Client: The target is a type III secretion needle protein of the YscE family, from Tibeticola, or possibly one domain of it.

Target sequence: MHPTIDLPAQATQPGPTSVTTASDIPKLIAALEGCLHPRAQRLRACLEREPQGAELERVRIEVLGLLTLSFGRREALRRLE

Starting antibody Fv: VH: QVQLVQSGAEVKKPGSSVKVSCKASGGTYGFILISWVRQAPGQGLEWMGWIDISTGITNYAQKFQGRVIITADESSNTAYMELNSLKSEDTAVYYCAKLQLDFSYSSGKAFINAFEIWGQGTMVTVSS VL: DIVLTQTPLSLPVSLGDQASISCRSSQSLDDSDGDTDLHWYLQKPGQSPKLLIYKVSNRFSGVPDRFSGSGSGTDFTLKISRVEAEDLGVYFCSQDDDNLKTTFGAGTKLELK

Predicted starting complex, target first:
Amino acid sequence: MHPTIDLPAQATQPGPTSVTTASDIPKLIAALEGCLHPRAQRLRACLEREPQGAELERVRIEVLGLLTLSFGRREALRRLE
Amino acid sequence: QVQLVQSGAEVKKPGSSVKVSCKASGGTYGFILISWVRQAPGQGLEWMGWIDISTGITNYAQKFQGRVIITADESSNTAYMELNSLKSEDTAVYYCAKLQLDFSYSSGKAFINAFEIWGQGTMVTVSS
Amino acid sequence: DIVLTQTPLSLPVSLGDQASISCRSSQSLDDSDGDTDLHWYLQKPGQSPKLLIYKVSNRFSGVPDRFSGSGSGTDFTLKISRVEAEDLGVYFCSQDDDNLKTTFGAGTKLELK
């Protein structure tokens, strides 16, 4: 398994916030539309296995990273709103 | 903690090329975006380009387009910057620096922080 | 490309003085997705640059509270309320665009009178 975005626990603060849930998975898959990078296919496959909890959060960060590199930061954030 | 360690100083003749390495270590996997920034003696900072180590996607400053080649070796978490057709004006310290992708649980958004981590710099001297 | 213009280029001070450094961008930086990616770095002689302030006004970890950043649009300011010897060096502002391309100001040298 290739390393993915390393998100150190101390860099993120726990709190009363929205968390990524299984109901967000279709939106994450849809956000990858038009992304031709080979990693996008691997992320779609991962999302189709319905990851949960911390794994889903890591996949969300990887999706954001790939979209930013592919389309720029503004479009990446727009796709994940 | 991530560390960036660069290759040693180089002395080059005009017209030659230089290739500087930047190895990321210390719990690094996933998204690693490395920028290259140079500083001529007594001068300011000049951004050259970036690479994502995991994908090989690059972006170059217009000034260096066609002269700089940035590459990466994902298996060793190492980025490389090659500058061709060297001139005396290319004498500078060359830095690598890491952009950090972060995530705010309170806002549910990811964002890019500034250059929090810098390599130690590599002096490249171009002289006849 | 966005140009960042710093003033002054040299700022002589006495220890204990308040210092103020300006960074002006050629375009407004306000219109990115609720974030203004304007940052400040200090470079001491013989060292790599170190992050001081990110996103206009946020102090990086370990940065003393005598450093503050402010501004919006095209005009940004770094202030040091009481200059100490360890604050001497060159200050750079930077900005990142939507494609993560970075530009730097030319630098402001904070030095003793």
């Amino acid at each position: 398994m290739h390393p993915t975005i390393d998100l150190p626990a101390q860099a993120t603060q726990p709190g009363p916030t929205s968390v990524t849930t299984a109901s967000d998975i279709p939106k994450l898959i849809a956000a990858l539309e038009g992304c031709l990078h080979p990693r996008a296919q691997r992320l779609r496959a991962c999302l189709e296995r319905e990851p949960q909890g911390a794994e889903l959060e890591r996949v969300r960060i990887e999706v954001l990273g790939l979209l930013t590199l592919s389309f720029g930061r503004r479009e990446a954030l727009r796709r994940l709103e | 903690q991530v560390q960036l360690v660069q290759s040693g100083a180089e002395v080059k003749k005009p017209g030659s090329s230089v290739k500087v390495s930047c190895k990321a270590s210390g719990g690094t996997y996933g998204f690693i975006l490395i920028s290259w920034v140079r500083q001529a003696p007594g001068q300011g900072l000049e951004w050259m380009g970036w690479i994502d180590i995991s994908t090989g996607i690059t972006n170059y400053a217009q000034k260096f387009q066609g002269r700089v080649i940035i590459t990466a070796d994902e298996s060793s978490n190492t980025a490389y910057m090659e500058l061709n057709s060297l001139k005396s004006e290319d004498t500078a310290v060359y830095y690598c620096a890491k952009l950090q992708l972060d995530f705010s649980y309170s806002s549910g958004k990811a964002f890019i922080n500034a250059f929090e981590i810098w390599g130690q710099g590599t002096m490249v001297t171009v002289s006849s | 490309d966005i140009v960042l213009t710093q003033t002054p280029l040299s700022l002589p001070v006495s220890l204990g003085d308040q210092a103020s450094i300006s960074c002006r961008s050629s375009q407004s930086l306000d219109d990115s997705d609720g974030d203004t990616d304007l940052h400040w770095y200090l470079q001491k002689p013989g060292q790599s640059p170190k992050l001081l302030i990110y996103k206009v006004s946020n102090r990086f970890s370990g940065v003393p509270d005598r450093f503050s950043g402010s501004g919006s649009g095209t005009d940004f300011t770094l202030k040091i309320s009481r200059v100490e010897a360890e604050d001497l060096g060159v200050y750079f502002c930077s900005q990142d665009d939507d494609n993560l391309k970075t530009t730097f100001g030319a630098g402001t040298k904070l030095e003793l009178k």

How does it sit?

Consultant: The model cannot place it on the target with confidence. Every structure and binding change here is a computational prediction, not an experimental observation. Numbering is sequential along each chain. Binder residues carry VH or VL, and all others belong to the target.

Client: The first round pairs VH Leu101→Arg with VH Ser106→Val, both in CDR-H3. What happens?

Consultant: Without a reliable pose, neither old residue has known partners. The pair is predicted to weaken binding. The placement stays uncertain, so no contact explains the loss.

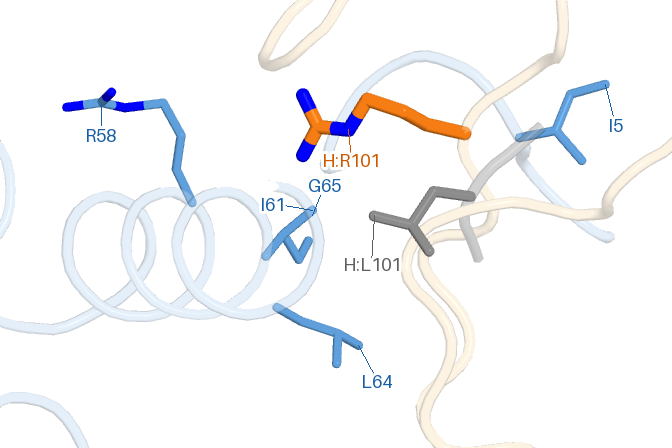
VH Leu101→Arg with target Ile5, Arg58, Ile61 and Leu64, showing the old side chain in gray, the new one in orange and target residues in blue. Dashes in these pictures mark polar contacts in a single prediction; the text follows the consensus of the predictions, so the two can differ.

Client: What about VH Phe103→Trp in CDR-H3 with VL Asp98→Arg in CDR-L3?

Consultant: Again, neither has contacts to go on. The variant is inferior by the score and remains unplaced. The effects of the larger ring and the reversed charge cannot be separated.

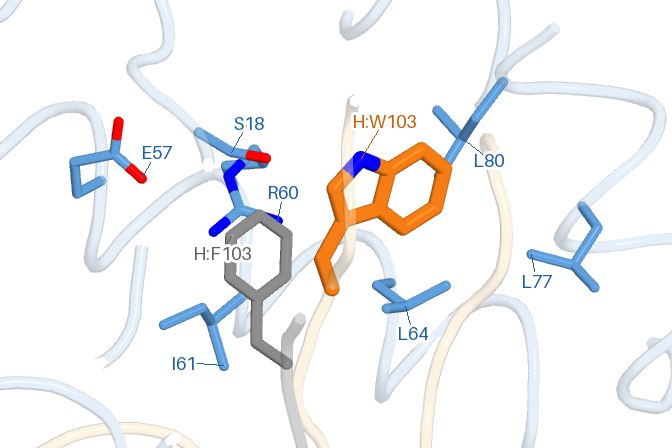
VH Phe103→Trp with target Glu57, Arg60, Ile61 and Leu64.

Client: And VL Asp31→Tyr in CDR-L1 with VL Leu100→Asp in CDR-L3?

Consultant: Their starting partners are also unknown. These swaps are expected to hurt, and no dependable pose emerges to show why.

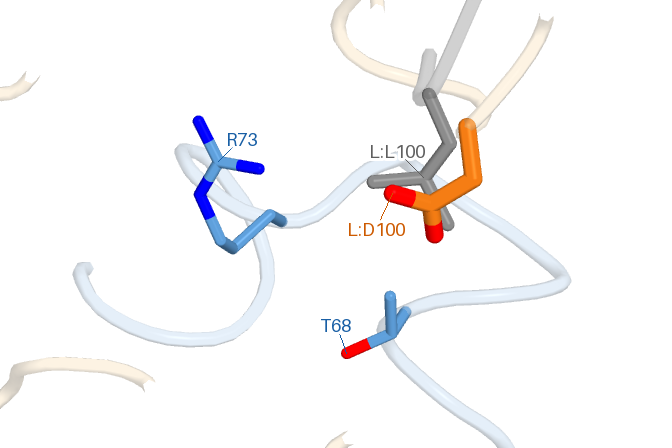
VL Leu100→Asp with target Thr68 and Arg73.

Client: Next is a single swap in CDR-H2, VH Asp52→Arg.

Consultant: The aspartate has no established contacts. Predicted binding is reduced when its charge is reversed, and the complex stays ill-defined.

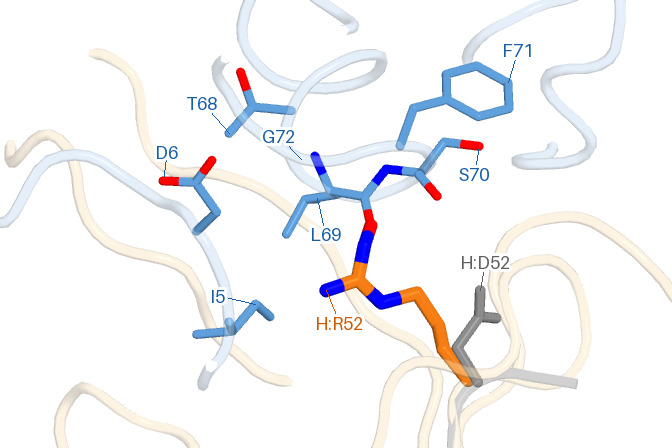
VH Asp52→Arg with target Thr68, Leu69, Ser70 and Phe71, with the old binder overlaid on the new pose.

Client: How about VH Asp52→Ile, at the same position?

Consultant: Starting from the same unplaced aspartate, this is predicted to be deleterious and yields no trustworthy pose. Since both a positive and a hydrophobic replacement lose, the small acidic side chain may suit this loop.

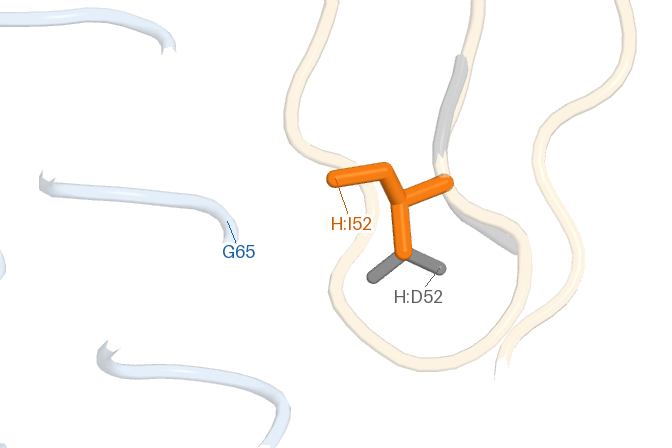
VH Asp52→Ile with target Gly65, with the old binder overlaid on the new pose.

Client: What does VH Phe103→Tyr do?

Consultant: The phenylalanine has no assignable partners. The swap is predicted to strengthen binding, and this becomes the running best. A pose now emerges, with VH Tyr103 against Arg60 and Leu64 on a target helix. Tyrosine keeps the ring and adds a hydroxyl, which plausibly suits a surface mixing charged and hydrophobic groups.

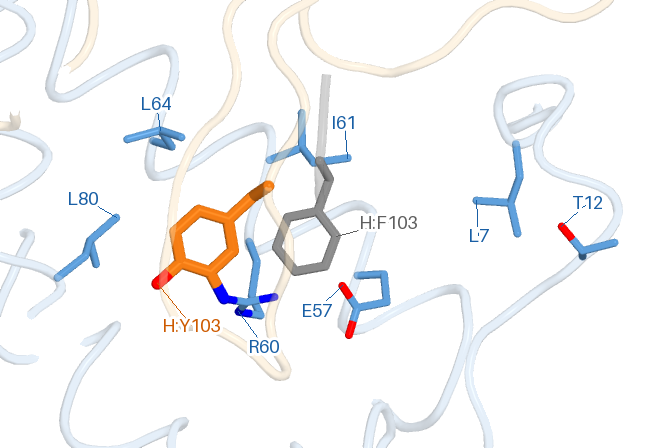
VH Phe103→Tyr with target Glu57, Arg60, Ile61 and Leu64.

Client: From that design, what of VH Ile57→Lys in CDR-H2?

Consultant: The isoleucine rests against His37 and Leu69. Lysine is expected to hurt, so it is dropped. The pose becomes uncertain again, perhaps because a flexible, charged side chain is a poor substitute for compact hydrophobic packing.

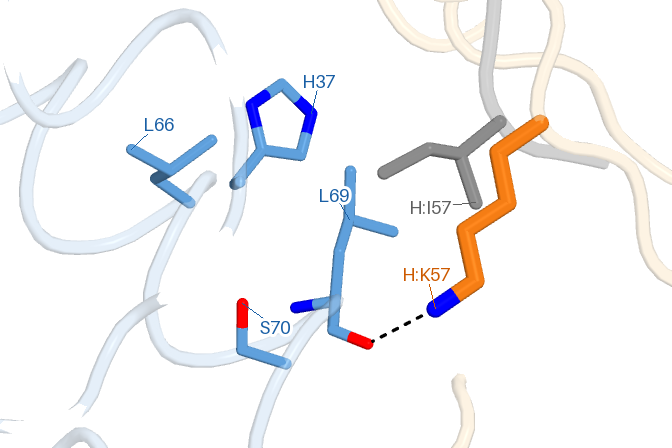
VH Ile57→Lys with target His37, Leu66, Leu69 and Ser70.

Client: And nearby, VH Ser54→Lys?

Consultant: The serine's backbone forms a hydrogen bond with Arg39. Predicted binding is greatly improved, giving a new running best. The lysine only grazes Arg39, but the pose shifts and VH Tyr103 gains packing on Ile61. The lysine's own contacts don't explain the gain, which may come from that repositioning.

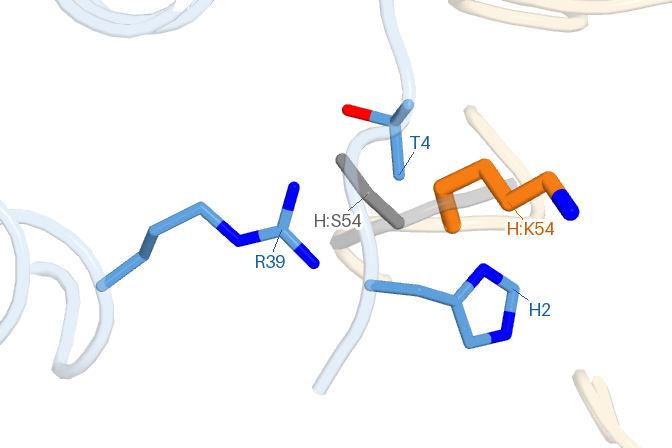
VH Ser54→Lys with target His2, Thr4 and Arg39.

Client: The next round combines VH Ile57→Arg with VH Asp102→Tyr.

Consultant: VH Ile57 lies on His37 and Leu69, while VH Asp102 has no lasting contact. The pair is predicted to weaken binding sharply and is discarded. The arginine keeps both partners and hydrogen-bonds to the Leu69 backbone, and the tyrosine meets Pro8 and Gln10.

The pose shifts, though. Despite new packing on Arg60, Thr68 and Gly72, Arg73 loses its hydrogen bond with the VL Asp97 backbone and its packing with VL Leu100. That loosened hold may be the cost, but neither swap can be singled out.

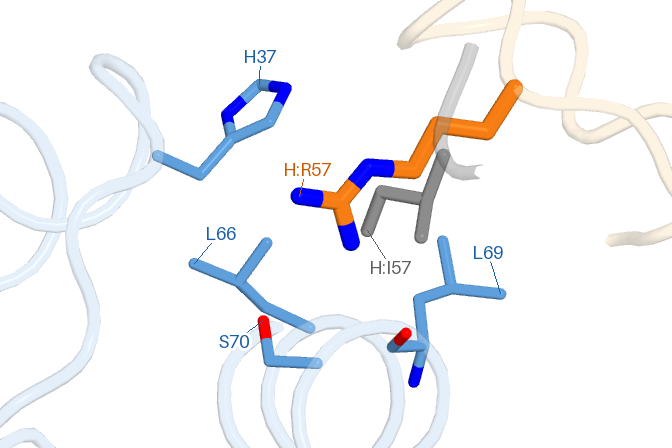
VH Ile57→Arg with target His37, Leu66, Leu69 and Ser70.

Client: What about VH Ala110→Phe in CDR-H3?

Consultant: The alanine sits against Thr68. The variant is superior by the score and becomes the running best. In a shifted pose, the ring covers Ile61, Leu64 and Gly65. Glycine has no side chain, so it probably leaves a hollow between the hydrophobic residues that a ring can fill.

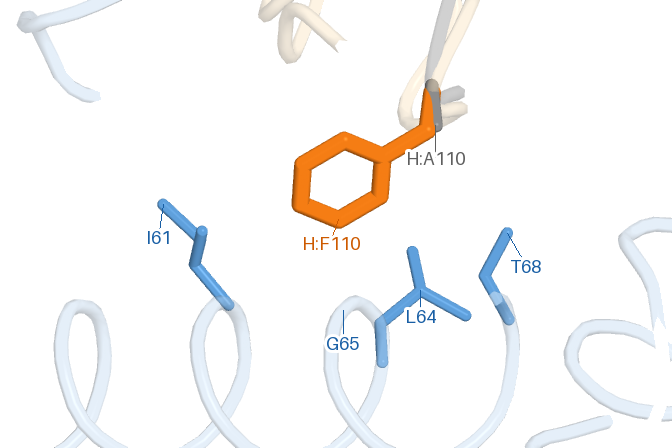
VH Ala110→Phe with target Ile61, Leu64, Gly65 and Thr68, with the old binder overlaid on the new pose.

Client: Then come VH Asp102→Pro and VL Asn99→Tyr together.

Consultant: The aspartate now brushes Leu7, and the asparagine, in CDR-L3, just reaches Phe71 and Gly72. Predicted binding is essentially unchanged, so the running best stands. The tyrosine settles onto Phe71 and Gly72, while the proline makes no stable contact. VH Tyr105 picks up Leu7 but VH Leu101 leaves Leu69, so gains and losses may cancel.

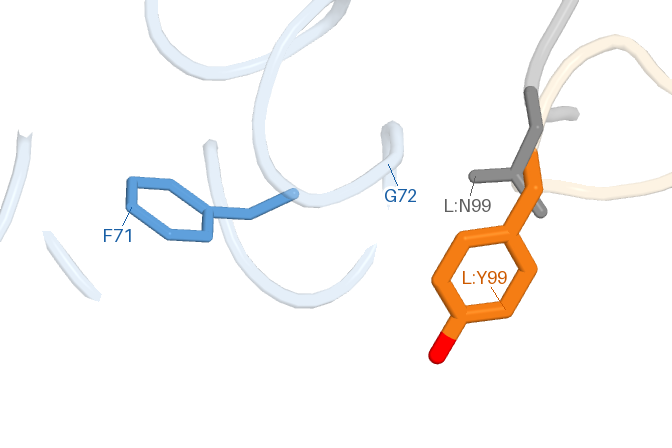
VL Asn99→Tyr with target Phe71 and Gly72.

Client: And VH Asp102→Pro alone?

Consultant: The aspartate has only that light touch on Leu7. The swap is predicted to be neutral and is not kept. Proline again finds no firm partner, and VH Leu101 again leaves Leu69, which suggests neither contact matters much.

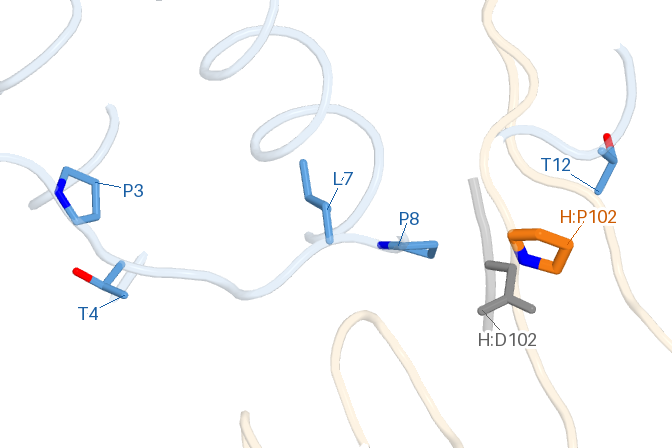
VH Asp102→Pro with target Pro3, Thr4, Leu7 and Pro8.

Client: What about VH Gly30→Leu in CDR-H1 with VH Gln100→Trp in CDR-H3?

Consultant: Neither old residue touches the target consistently. Together the swaps are expected to help, and both enter the running best. The leucine nestles against Ile5, Ile61 and Glu62, while the tryptophan only skims Gln10.

As the pose shifts, VH Phe31 meets Glu62, and VH Tyr103 packs against and hydrogen-bonds to Glu57. VH Leu101 loses Leu69, and VH Lys109 loses Leu77. Added hydrophobic burial is a plausible reason, but neither swap is isolated, so the credit goes to the pair.

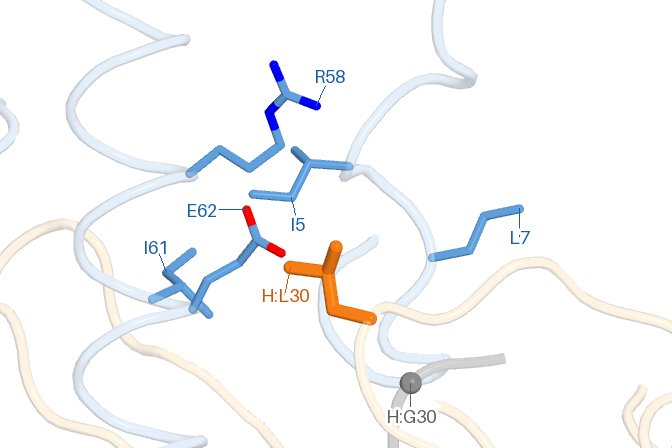
VH Gly30→Leu with target Ile5, Leu7, Ile61 and Glu62.

Client: How does VL Asn99→Tyr fare alone on this design?

Consultant: The asparagine still makes only glancing contact with Phe71 and Gly72. The swap is predicted to be neutral and is left out. The ring lies on both residues, VH Tyr105 gains Leu7, and VL Asp98 gains Gly72. Extra packing here apparently adds little.

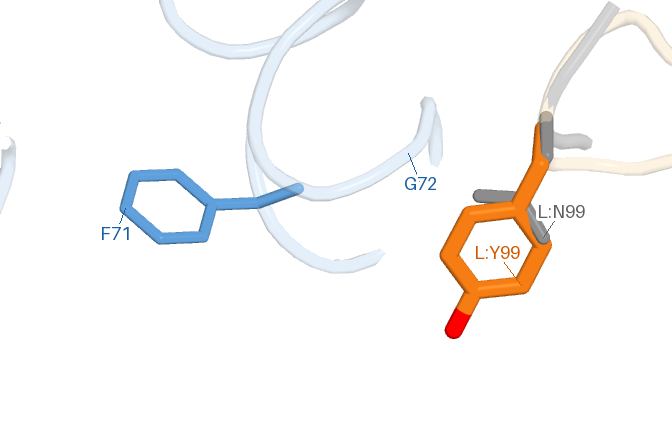
VL Asn99→Tyr with target Phe71 and Gly72.

Client: And VH Asp102→Pro on this background?

Consultant: Here the aspartate lightly touches Gln10 and Ala11. Predicted binding is about the same, and the running best holds. The proline grazes Asp6. VL Asp31 and VL Asp35 form salt bridges with Arg73, and VH Lys109 regains Leu77. However, VH Leu30 loses Ile61, VH Phe31 loses Glu62, and the hydrogen bond from VH Tyr103 to Glu57 breaks. It looks like an even trade.

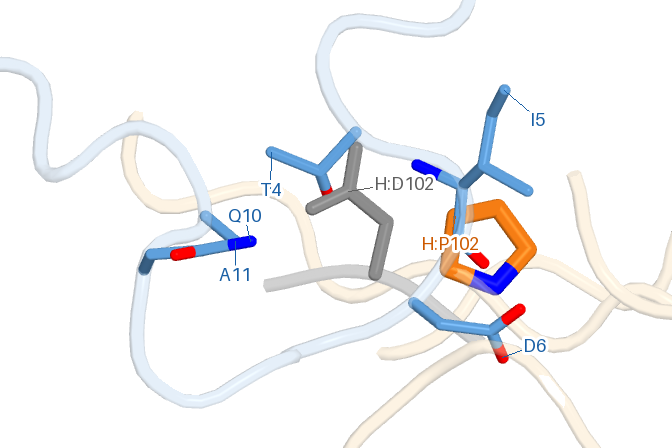
VH Asp102→Pro with target Asp6, Gln10 and Ala11.

Client: What does VH Tyr29→Ile do in CDR-H1?

Consultant: The tyrosine lies along Leu7, Pro8 and Ala9, in the target's N-terminal loop. The swap is predicted to be deleterious and is set aside. Isoleucine contacts Asp6 instead. Although VH Lys109 gains Leu77, VH Tyr103 loses its packing on Glu57, and the VL Asp96 backbone loses its hydrogen bond to Arg73. A broad ring probably holds this loop better than a short, branched side chain.

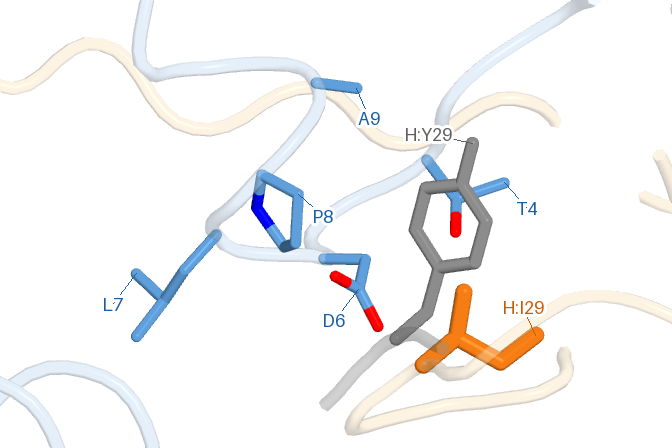
VH Tyr29→Ile with target Asp6, Leu7, Pro8 and Ala9.

Client: And VH Ser106→Tyr with VH Phe111→Asn, both in CDR-H3?

Consultant: The serine just reaches Thr17 and Val19, and the phenylalanine has no persistent target contact. Predicted binding is effectively unchanged, so neither swap is kept. The tyrosine only brushes Val19 and the asparagine finds no steady partner, suggesting that both positions are peripheral.

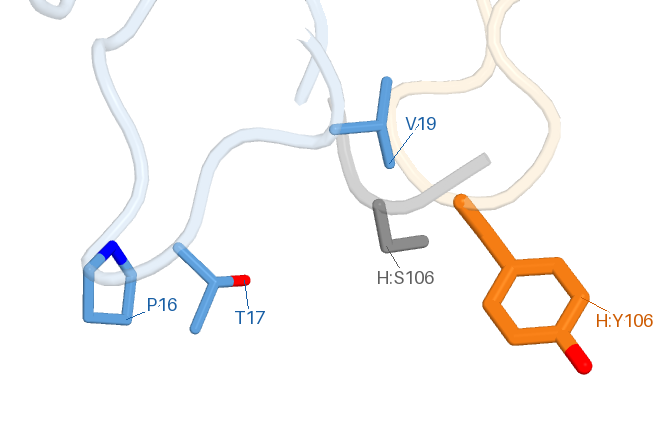
VH Ser106→Tyr with target Pro16, Thr17 and Val19.

Client: Which design comes out best overall?

Consultant: The one carrying VH Gly30→Leu, Ser54→Lys, Gln100→Trp, Phe103→Tyr and Ala110→Phe, with VL unaltered. It is far superior to the start by the score, and its interface is modelled with confidence.

Final sequences: VH: QVQLVQSGAEVKKPGSSVKVSCKASGGTYLFILISWVRQAPGQGLEWMGWIDIKTGITNYAQKFQGRVIITADESSNTAYMELNSLKSEDTAVYYCAKLWLDYSYSSGKFFINAFEIWGQGTMVTVSS VL: DIVLTQTPLSLPVSLGDQASISCRSSQSLDDSDGDTDLHWYLQKPGQSPKLLIYKVSNRFSGVPDRFSGSGSGTDFTLKISRVEAEDLGVYFCSQDDDNLKTTFGAGTKLELK

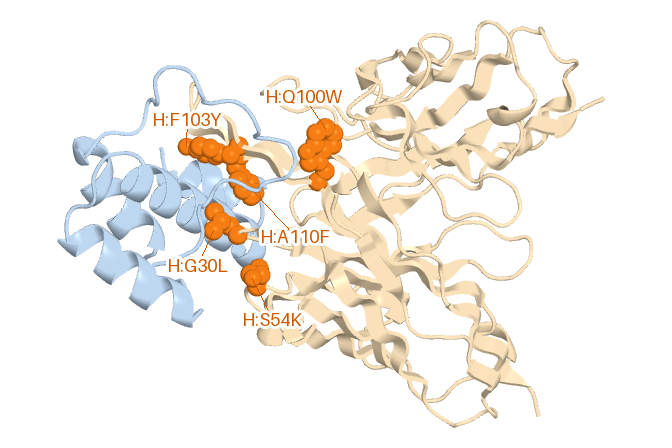
The whole final complex, with the target in pale blue, the binder in pale orange and side chains that differ from the start as orange spheres.

Client: So what does this target want from a binder?

Consultant: The predictions favor aromatic and hydrophobic cover along the target helix from Glu57 to Leu69. VH Tyr103 suits the mixed surface, with its ring on Ile61 and Leu64 and hydrogen bonds to Glu57 and Arg60. VH Phe110 covers Leu64 and Gly65, while VH Leu30 and VH Phe31 extend the packing across Ile5, Ile61, Glu62 and Leu69.

Around that core, they favor a ring at VH 29 for Leu7 to Ala9, a compact hydrophobic residue at VH 57 for His37 and Leu69, and aspartate retained at VH 52. Lysine is preferred to serine at VH 54, although its final hydrogen bond to Arg39 comes from the backbone.

The target's Arg73 and Arg74 are met by acidic VL residues. VL Asp37 forms a salt bridge with Arg73, VL Asp98 does so with both, and the backbone of VL Asp96 to Asp98 hydrogen-bonds to Arg73. Those contacts are modelled, but no single swap tests them.

The predictions argue against positive charge at VH 52 or VH 57, against replacing the VH 29 ring with isoleucine, and probably against loosening the hold on Arg73. They also show little return from proline at VH 102 or from extra bulk at VL 99 or VH 106.